User: The target is an antibiotic biosynthesis monooxygenase family protein from Streptacidiphilus.

Target sequence: MTAVDSAADAGLVRVLLRMEVRPGTEADFEQTWLEIGRRIAEQPANLGQQLVRSTTDPHVYFVVTDWADETSFRTFELSAPHQENRAALNRFRVAGEMTVTRLVHRLEVAS

Starting nanobody, numbered sequentially along the chain: EVKLVESGGGLVQPGGSLRLSCAASGSTSDITEMGWYRQTPGKQRDLVADINIKGYINYGDSVKGRFTISRDNTKNTVYLQMNSLKPEDTAVYYCYGEAHGWRMYWGQGTQVTVSS

Backbone model:
Amino acid sequence: MTAVDSAADAGLVRVLLRMEVRPGTEADFEQTWLEIGRRIAEQPANLGQQLVRSTTDPHVYFVVTDWADETSFRTFELSAPHQENRAALNRFRVAGEMTVTRLVHRLEVAS
Amino acid sequence: EVKLVESGGGLVQPGGSLRLSCAASGSTSDITEMGWYRQTPGKQRDLVADINIKGYINYGDSVKGRFTISRDNTKNTVYLQMNSLKPEDTAVYYCYGEAHGWRMYWGQGTQVTVSS
Repeated sequence: MTAVDSAADAGLVRVLLRMEVRPGTEADFEQTWLEIGRRIAEQPANLGQQLVRSTTDPHVYFVVTDWADETSFRTFELSAPHQENRAALNRFRVAGEMTVTRLVHRLEVAS
Repeated sequence: EVKLVESGGGLVQPGGSLRLSCAASGSTSDITEMGWYRQTPGKQRDLVADINIKGYINYGDSVKGRFTISRDNTKNTVYLQMNSLKPEDTAVYYCYGEAHGWRMYWGQGTQVTVSS
């Protein structure tokens, strides 16, 4: 079955955030992230969020968030509510690195 | 690369005041937030105060009304005025900076001790 490129999502902004989490705090981090994510989902430009955990380095997580456009993400990034969100996560965070990307192709398998 | 240098810590009596400063140098053009965290032995570091490039300020609950953060964007320097100090404010205070991309920078820390 040939994968299909979905043009409907072309140009959406995907933010990829790698976080190293302080050992022993993973469950509290996951709960805190979930609470923050529910608030971020109220942003009209937010199209979705995922928290995933590395299978080989159990202290490493990736946050994937999708946004309608980069300007809306950058405005949210500097907002007072998000400053509070980052502060709440900083007590868990040993390290972090974020990359902002634009969706170029998505291949979906027709079911 | 960003380097953060703190100053202003020390020993003070309860009810006293201290002023901390932190200067950022190096590749500072991407810094979007600066502030202060503190840590006591055996505990996680806690937010004291931070301020972003838009001027939004966030304080830890235990310091609201007693501490004031300010930033001089032209010097990439952040200041923390600490008033009405209590023994529970005793900690190592770390200057914190964040650039776009969630890259964190920390100072070496400065000891604040509140004791009679």

All structures and binding effects here are computed predictions, not measurements.

In the binder's CDR2, Y56 rests against target S79 and A80, and its backbone hydrogen-bonds to target Q83. Is Y56R predicted to strengthen binding?

Advisor: No, predicted binding gets much weaker, and no reliable complex emerges. A long, positively charged side chain may fit poorly beside this uncharged patch. The starting design remains the running best.

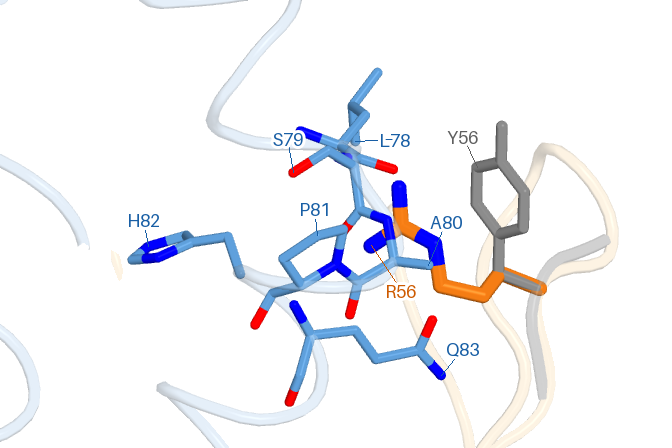
Y56R overlaid on the earlier pose near target residues L78 to Q83, with the old side chain gray, the new one orange and the target blue. Here and below, any dashes link polar atoms that lie close in one sampled model; some don't hold up in repeat predictions, and the text doesn't count them.

User: Binder I57 only grazes target Q83. Would I57T be expected to damage the interface?

Advisor: No, predicted binding holds. T57 makes no lasting contact, so this position probably matters little. Elsewhere, binder H100 gains a hydrogen bond to target R74, while binder Y37 loses its packing against target N90. The change is not kept.

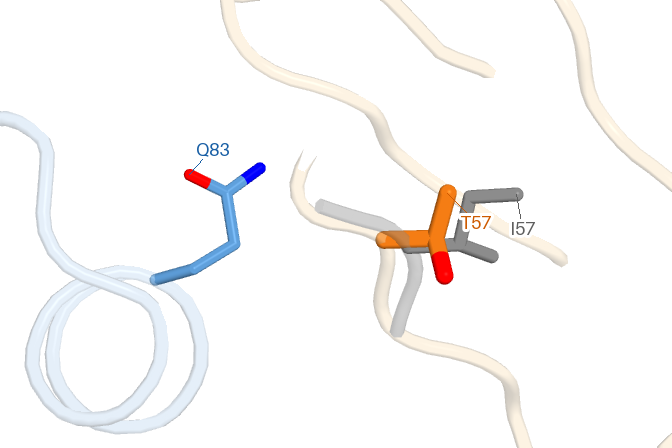
I57T beside target Q83.

User: Binder I53 leans on target L78, and binder N58 brushes target Q83, E84 and A87. In CDR3, G101 pairs backbones with target M98, and R103 skims target G96. Does I53T/N58T/G101K/R103L leave predicted binding intact?

Advisor: No, it is predicted to impair binding severely, leaving no trustworthy pose. Lost hydrophobic contact at 53 or crowding at 101 could contribute, but the changes cannot be separated. All are dropped.

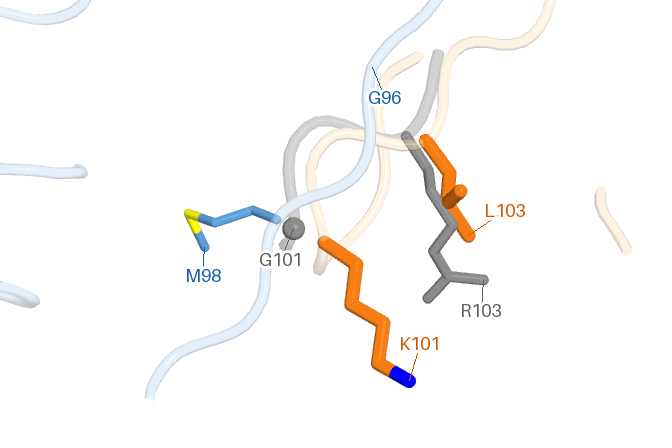
G101K and R103L near target G96 and M98.

User: What does Y56S, replacing the binder ring that lies against target S79 and A80, do to predicted affinity?

Advisor: It raises predicted affinity. S56 keeps the backbone hydrogen bond to target Q83 and adds one from its side chain. The ring is evidently dispensable, and a small hydroxyl seems to suit this spot better than either tyrosine or arginine. This becomes the running best.

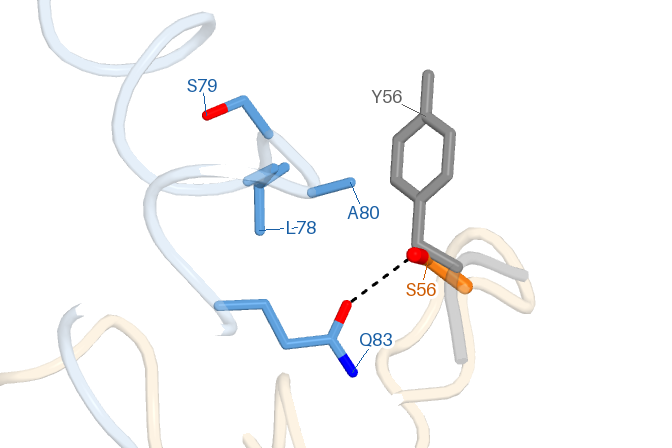
Y56S with target L78, S79, A80 and Q83.

User: Binder E33, in CDR1, forms a salt bridge with target R86, while binder I53 contacts target L78 and binder I57 grazes target Q83. Should I expect E33R/I53M/I57Y to leave binding intact, or change it?

Advisor: Expect a large change for the worse, with no dependable docking. Putting a positive charge opposite target R86 is a plausible cause, though it is not tested alone. The running best stands.

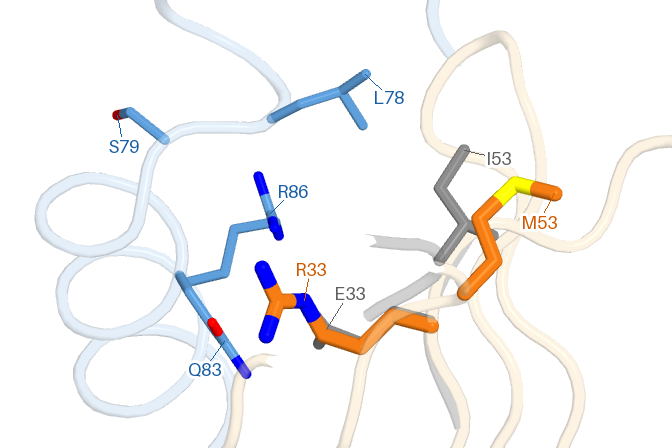
E33R and I53M overlaid on the earlier pose near target L78, S79, Q83 and R86.

User: Binder T32 now has no steady partner. Binder I51 brushes target Q83, binder S56 hydrogen-bonds to it, and binder G101 lightly touches target E97 and M98. With T32F/I51N/S56D/G101L, would the modelled complex be more or less stable?

Advisor: Far less stable in the prediction, which finds no convincing arrangement. Aspartate cannot donate a hydrogen bond as serine does, and asparagine at 51 might disturb the nanobody's core, but neither is singled out. Nothing carries forward.

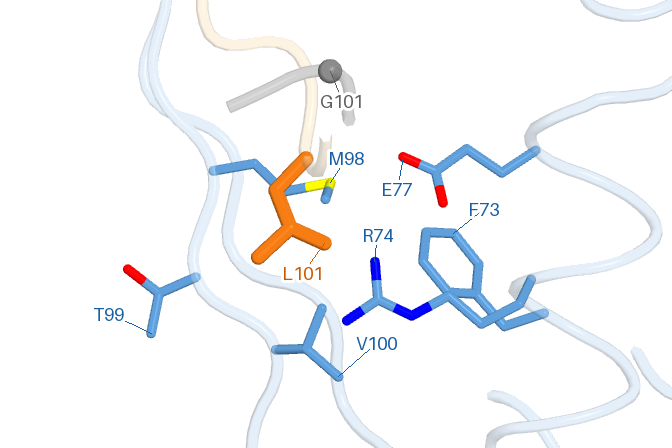
G101L overlaid on the earlier pose near target F73, R74, E77, M98, T99 and V100.

User: Binder T32 lacks a partner, and binder K54 lies against target L78. Binder E98 forms a salt bridge with target R86, and binder H100 skims target R74 and E77. Is T32V/K54Y/E98D/H100K predicted to strengthen binding?

Advisor: Yes, predicted binding strengthens, and the pose shifts. Binder Y54 hydrogen-bonds to the target's L78 backbone and covers S79, A80 and Q83. Binder D98 forms salt bridges with target R86 and R93 and hydrogen-bonds to N90. Binder V32 nestles against target R86, while binder K100 only brushes the target.

Binder E33 trades target R86 for a hydrogen bond to N90, binder Y37 switches to that asparagine's backbone, and binder S56 reaches target E84. The broad ring and short acid plausibly help, though no change earns the credit alone. This is the new running best.

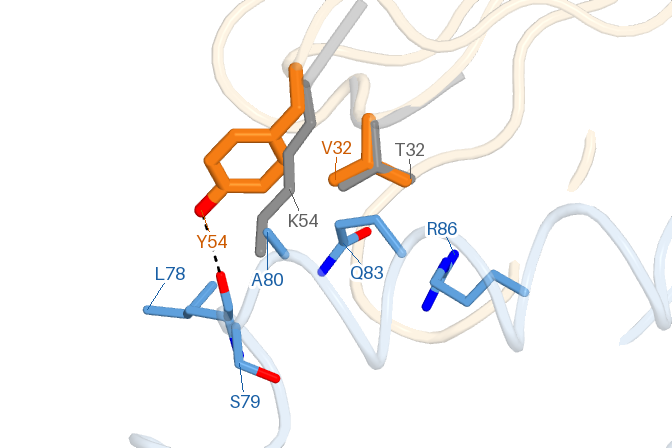
K54Y and T32V near target L78, S79, A80, Q83 and R86, with the old binder overlaid on the new pose.

User: Binder E33 contacts target A87 and N90. The backbones of binder A99 and G101 hydrogen-bond to target R86 and M98 respectively, and binder M104 rests on target N90, R93 and V94. Would E33T/A99D/G101M/M104Y be expected to damage the interface?

Advisor: Yes, predicted binding suffers badly. Binder D99 and M101 keep the backbone bonds, and binder Y104 lies along target R93, V94 and A95. However, binder T33 hardly reaches target N90, and binder Y37 and Y54 lose their hydrogen bonds to the target backbone. Those losses may outweigh the added packing, and the design is set aside.

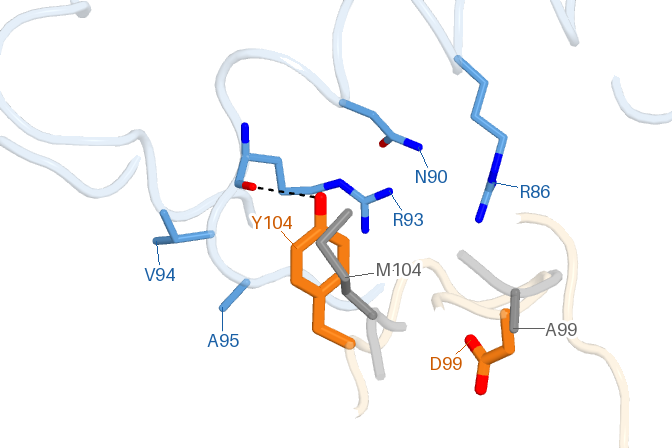
M104Y and A99D with target R86, N90, R93, V94 and A95.

User: Binder A99 holds target R86 through a backbone hydrogen bond. Does A99S leave predicted binding intact?

Advisor: Yes, and the prediction improves. S99 keeps that bond, while neighboring binder K100 gains contact with target E77 and its own backbone bond to target R86. The hydroxyl has no evident target partner, so it may act by settling the CDR3 loop. A99S joins the running best.

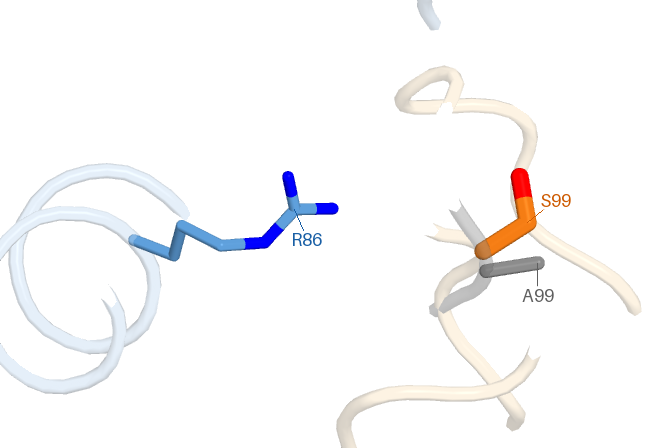
A99S beside target R86.

User: Binder N52 sits against target Q83. What does N52F do to predicted affinity?

Advisor: It lowers predicted affinity. F52 touches target Q83 and A87, but binder V32 loses target R86, and binder Y54 loses target L78 and S79. The larger ring probably pushes its neighbors out of place, so asparagine stays.

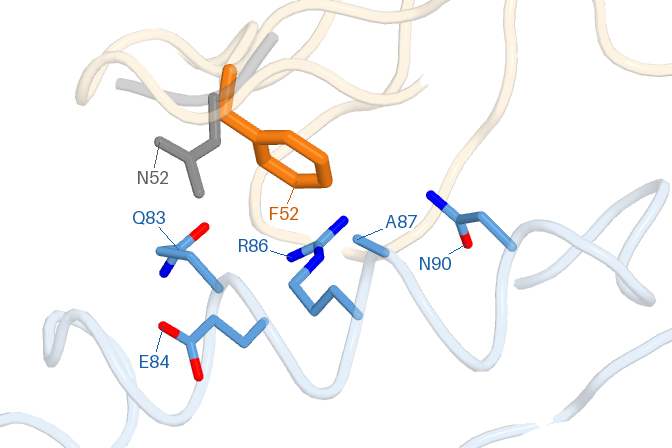
N52F with target Q83, E84, R86, A87 and N90.

User: Binder V32 and the backbone of binder S99 both engage target R86, and binder R103 forms a salt bridge with target E97. Should I expect V32M/S99E/R103Y to leave binding intact, or change it?

Advisor: Expect it to get much worse, with no credible pose. The design removes the charge pairing with target E97 and lengthens the side chains around target R86, either of which could matter. The running best is unchanged.

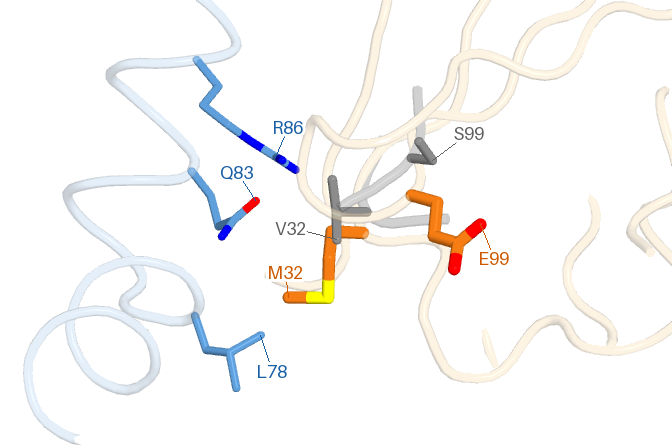
V32M and S99E near target L78, Q83 and R86.

User: Binder N58 makes only glancing contact with target A87. With N58F, would the modelled complex be more or less stable?

Advisor: The modelled complex is less stable. F58 lies against target R91, and binder W106 gains target V94. Binder Q44 slides from target R22 to P23, and binder M104 loses target R93. These exchanges do not clearly explain the decline. N58 stays.

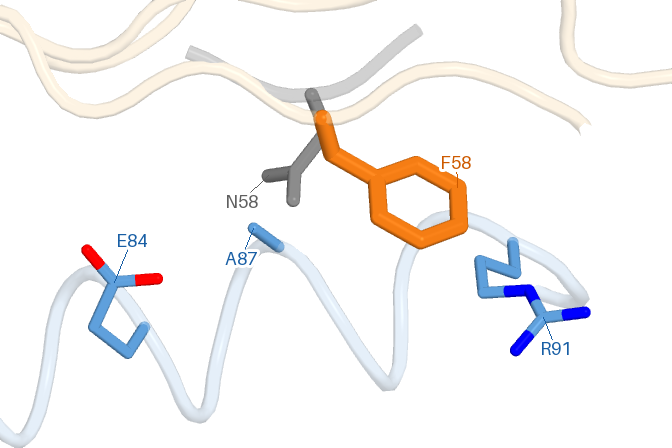
N58F with target E84, A87 and R91.

User: Binder W102, in CDR3, sits among target L17, M19, R86, L89, R93 and M98, and its backbone hydrogen-bonds to target R93. Is W102D predicted to strengthen binding?

Advisor: No, predicted binding gets far weaker, and no reliable complex forms. The tryptophan appears to fill a pocket lined by leucines, methionines and arginine stems. Aspartate would leave it mostly empty and put a charge among greasy side chains. W102 is retained.

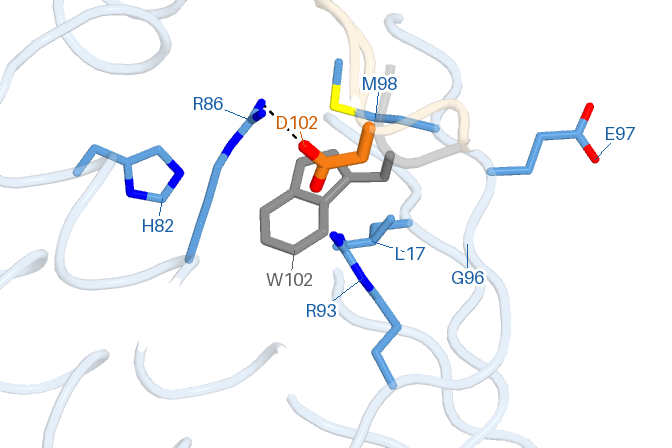
W102D with target L17, H82, R86, R93, G96, E97 and M98.

User: Binder E33 hydrogen-bonds to target N90, binder Y54 spans target L78, S79, A80 and Q83, and binder W102 occupies that pocket. Would E33L/Y54P/W102F be expected to damage the interface?

Advisor: Yes, predicted binding suffers heavily, and the pose becomes uncertain. Leucine lacks a polar tip, proline lacks tyrosine's reach, and phenylalanine is smaller than tryptophan. This does not show whether W102F alone would be tolerated. None is kept.

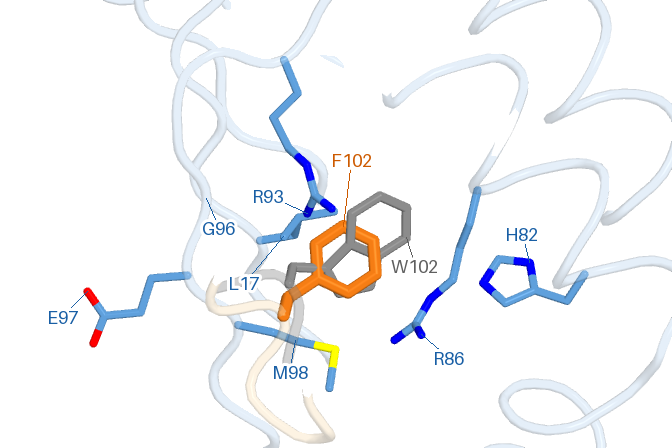
W102F with target L17, H82, R86, R93, G96, E97 and M98.

User: Binder W102 touches target R86 and R93 as well as the hydrophobic lining. Does W102E leave predicted binding intact?

Advisor: No, it is predicted to impair binding severely, again without a dependable pose. Glutamate's extra length does not help, suggesting that nonpolar bulk matters more here than matching the arginines' charge. The running best stands.

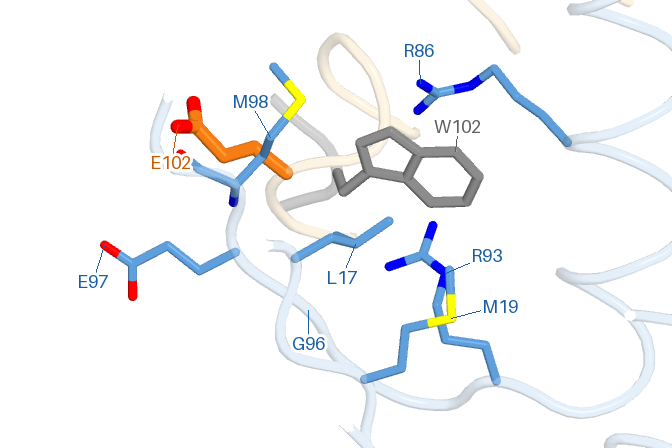
W102E overlaid on the earlier pose near target L17, M19, R86, R93, G96, E97 and M98.

User: Binder E33 hydrogen-bonds to target N90, binder N58 brushes target A87, and binder D98 engages target R86, N90 and R93. What does E33H/N58R/D98E do to predicted affinity?

Advisor: It lowers predicted affinity. Binder E98 keeps the same partners, and binder H33 and R58 hydrogen-bond to the backbones of target Q83 and A87 respectively. However, binder positions 33 and 104 lose contact with target N90, and binder V32 loses target R86. A looser hold on this helix may be responsible. The changes are discarded.

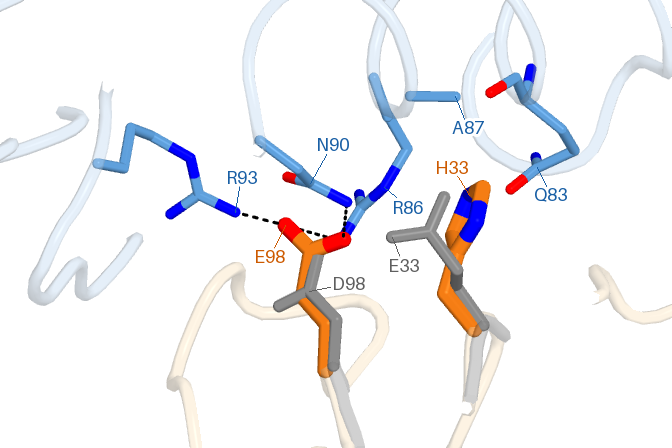
D98E and E33H with target Q83, R86, A87, N90 and R93.

User: Binder Y54 hydrogen-bonds to the target's L78 backbone and covers S79, A80 and Q83. Should I expect Y54G to leave binding intact, or change it?

Advisor: Expect a steep decline. G54 makes no lasting contact, and binder V32, N52 and S56 lose target R86, Q83 and E84 respectively. New contacts from binder N58 to target R91 and binder W102 to target E97 do not compensate. The tyrosine seems to anchor this whole side of the interface, and it stays.

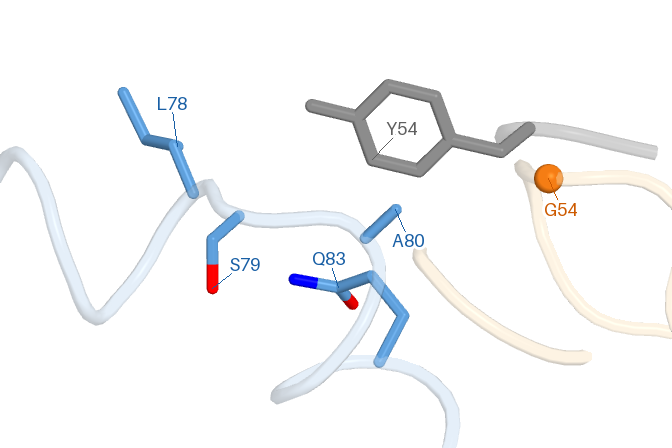
Y54G with target L78, S79, A80 and Q83.

User: Binder N52 and Y54 both lean on target Q83, and binder G101 pairs backbones with target M98. With N52H/Y54Q/G101I, would the modelled complex be more or less stable?

Advisor: It is predicted to be less stable. Binder I101 keeps the pairing, and binder W102 and W106 gain hydrogen bonds to the target backbone. But binder H52 only skims target Q83, binder Q54 loses contact, and binder V32, S56 and K100 lose interactions too. As with Y54G, the missing ring is a likely contributor. The design is dropped.

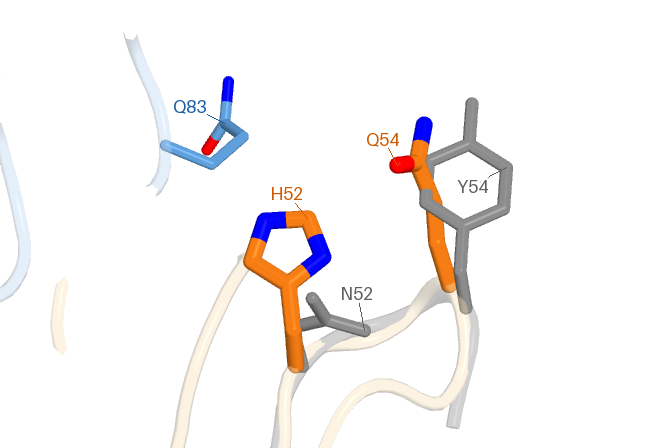
Y54Q and N52H near target Q83, with the old binder overlaid on the new pose.

User: Binder M34 and I53 have no steady partners on the target, and binder G101 pairs backbones with target M98. Is M34Y/I53M/G101S predicted to strengthen binding?

Advisor: Yes, predicted binding strengthens. Binder M53 reaches target Q83, binder S101 preserves the pairing, and binder Y34 stays clear of the target. Binder E33, Y37 and R45 gain contacts with target A87, R91 and R22 respectively, while binder Q44 loses target R22 and binder M104 loses target R93. Methionine's flexible reach may help, but its share is unresolved. This becomes the running best.

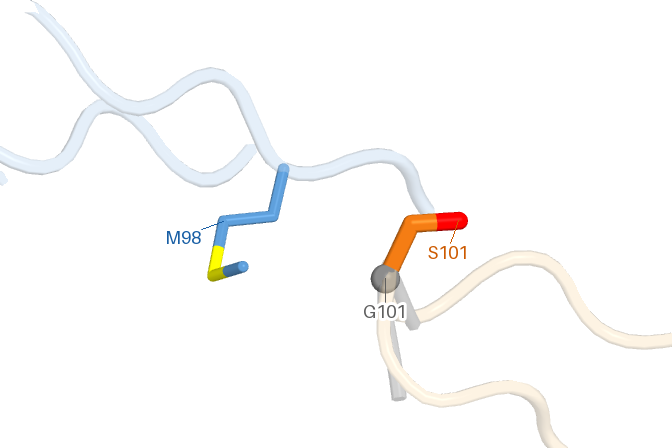
G101S beside target M98.

User: Which design is best overall, and what does this target want from a binder?

Advisor: The best carries T32V/M34Y/I53M/K54Y/Y56S/E98D/A99S/H100K/G101S. It is predicted to bind far better than the start, with a confidently modelled interface.

Its sequence is: EVKLVESGGGLVQPGGSLRLSCAASGSTSDIVEYGWYRQTPGKQRDLVADINMYGSINYGDSVKGRFTISRDNTKNTVYLQMNSLKPEDTAVYYCYGDSKSWRMYWGQGTQVTVSS

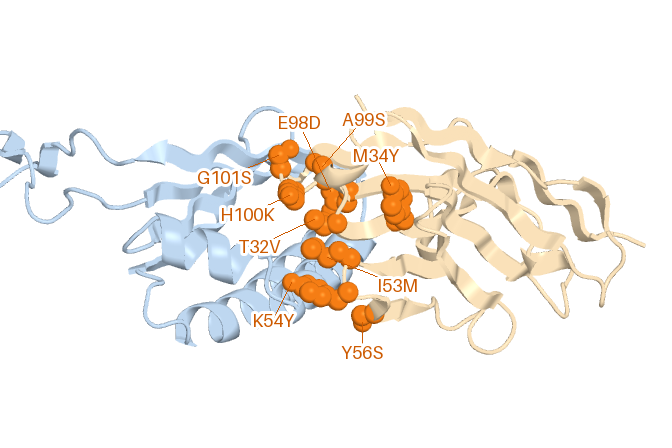
The final complex, with the target pale blue, the binder pale orange and side chains that differ from the start as orange spheres.

The predictions favor two aromatic anchors on the binder: W102 in the pocket formed by target L17, M19, L89 and M98, and Y54 across target L78, S79, A80 and Q83. They also favor small polar residues at binder 52, 56 and 99.

In the best model, binder D98 pairs with target R86 and R93, binder E33 holds target N90, and binder R103 meets target E97. Binder V32 and M53 add nonpolar contact, and S101 pairs backbones with target M98, although these choices are tested only in combination.

The predictions disfavor acids at binder 102, removing the ring at 54, arginine at 56, and phenylalanine at 52 or 58. Large residues at 101 and replacements for E33 appear only in poorer designs, always alongside other changes, so they are weaker warnings.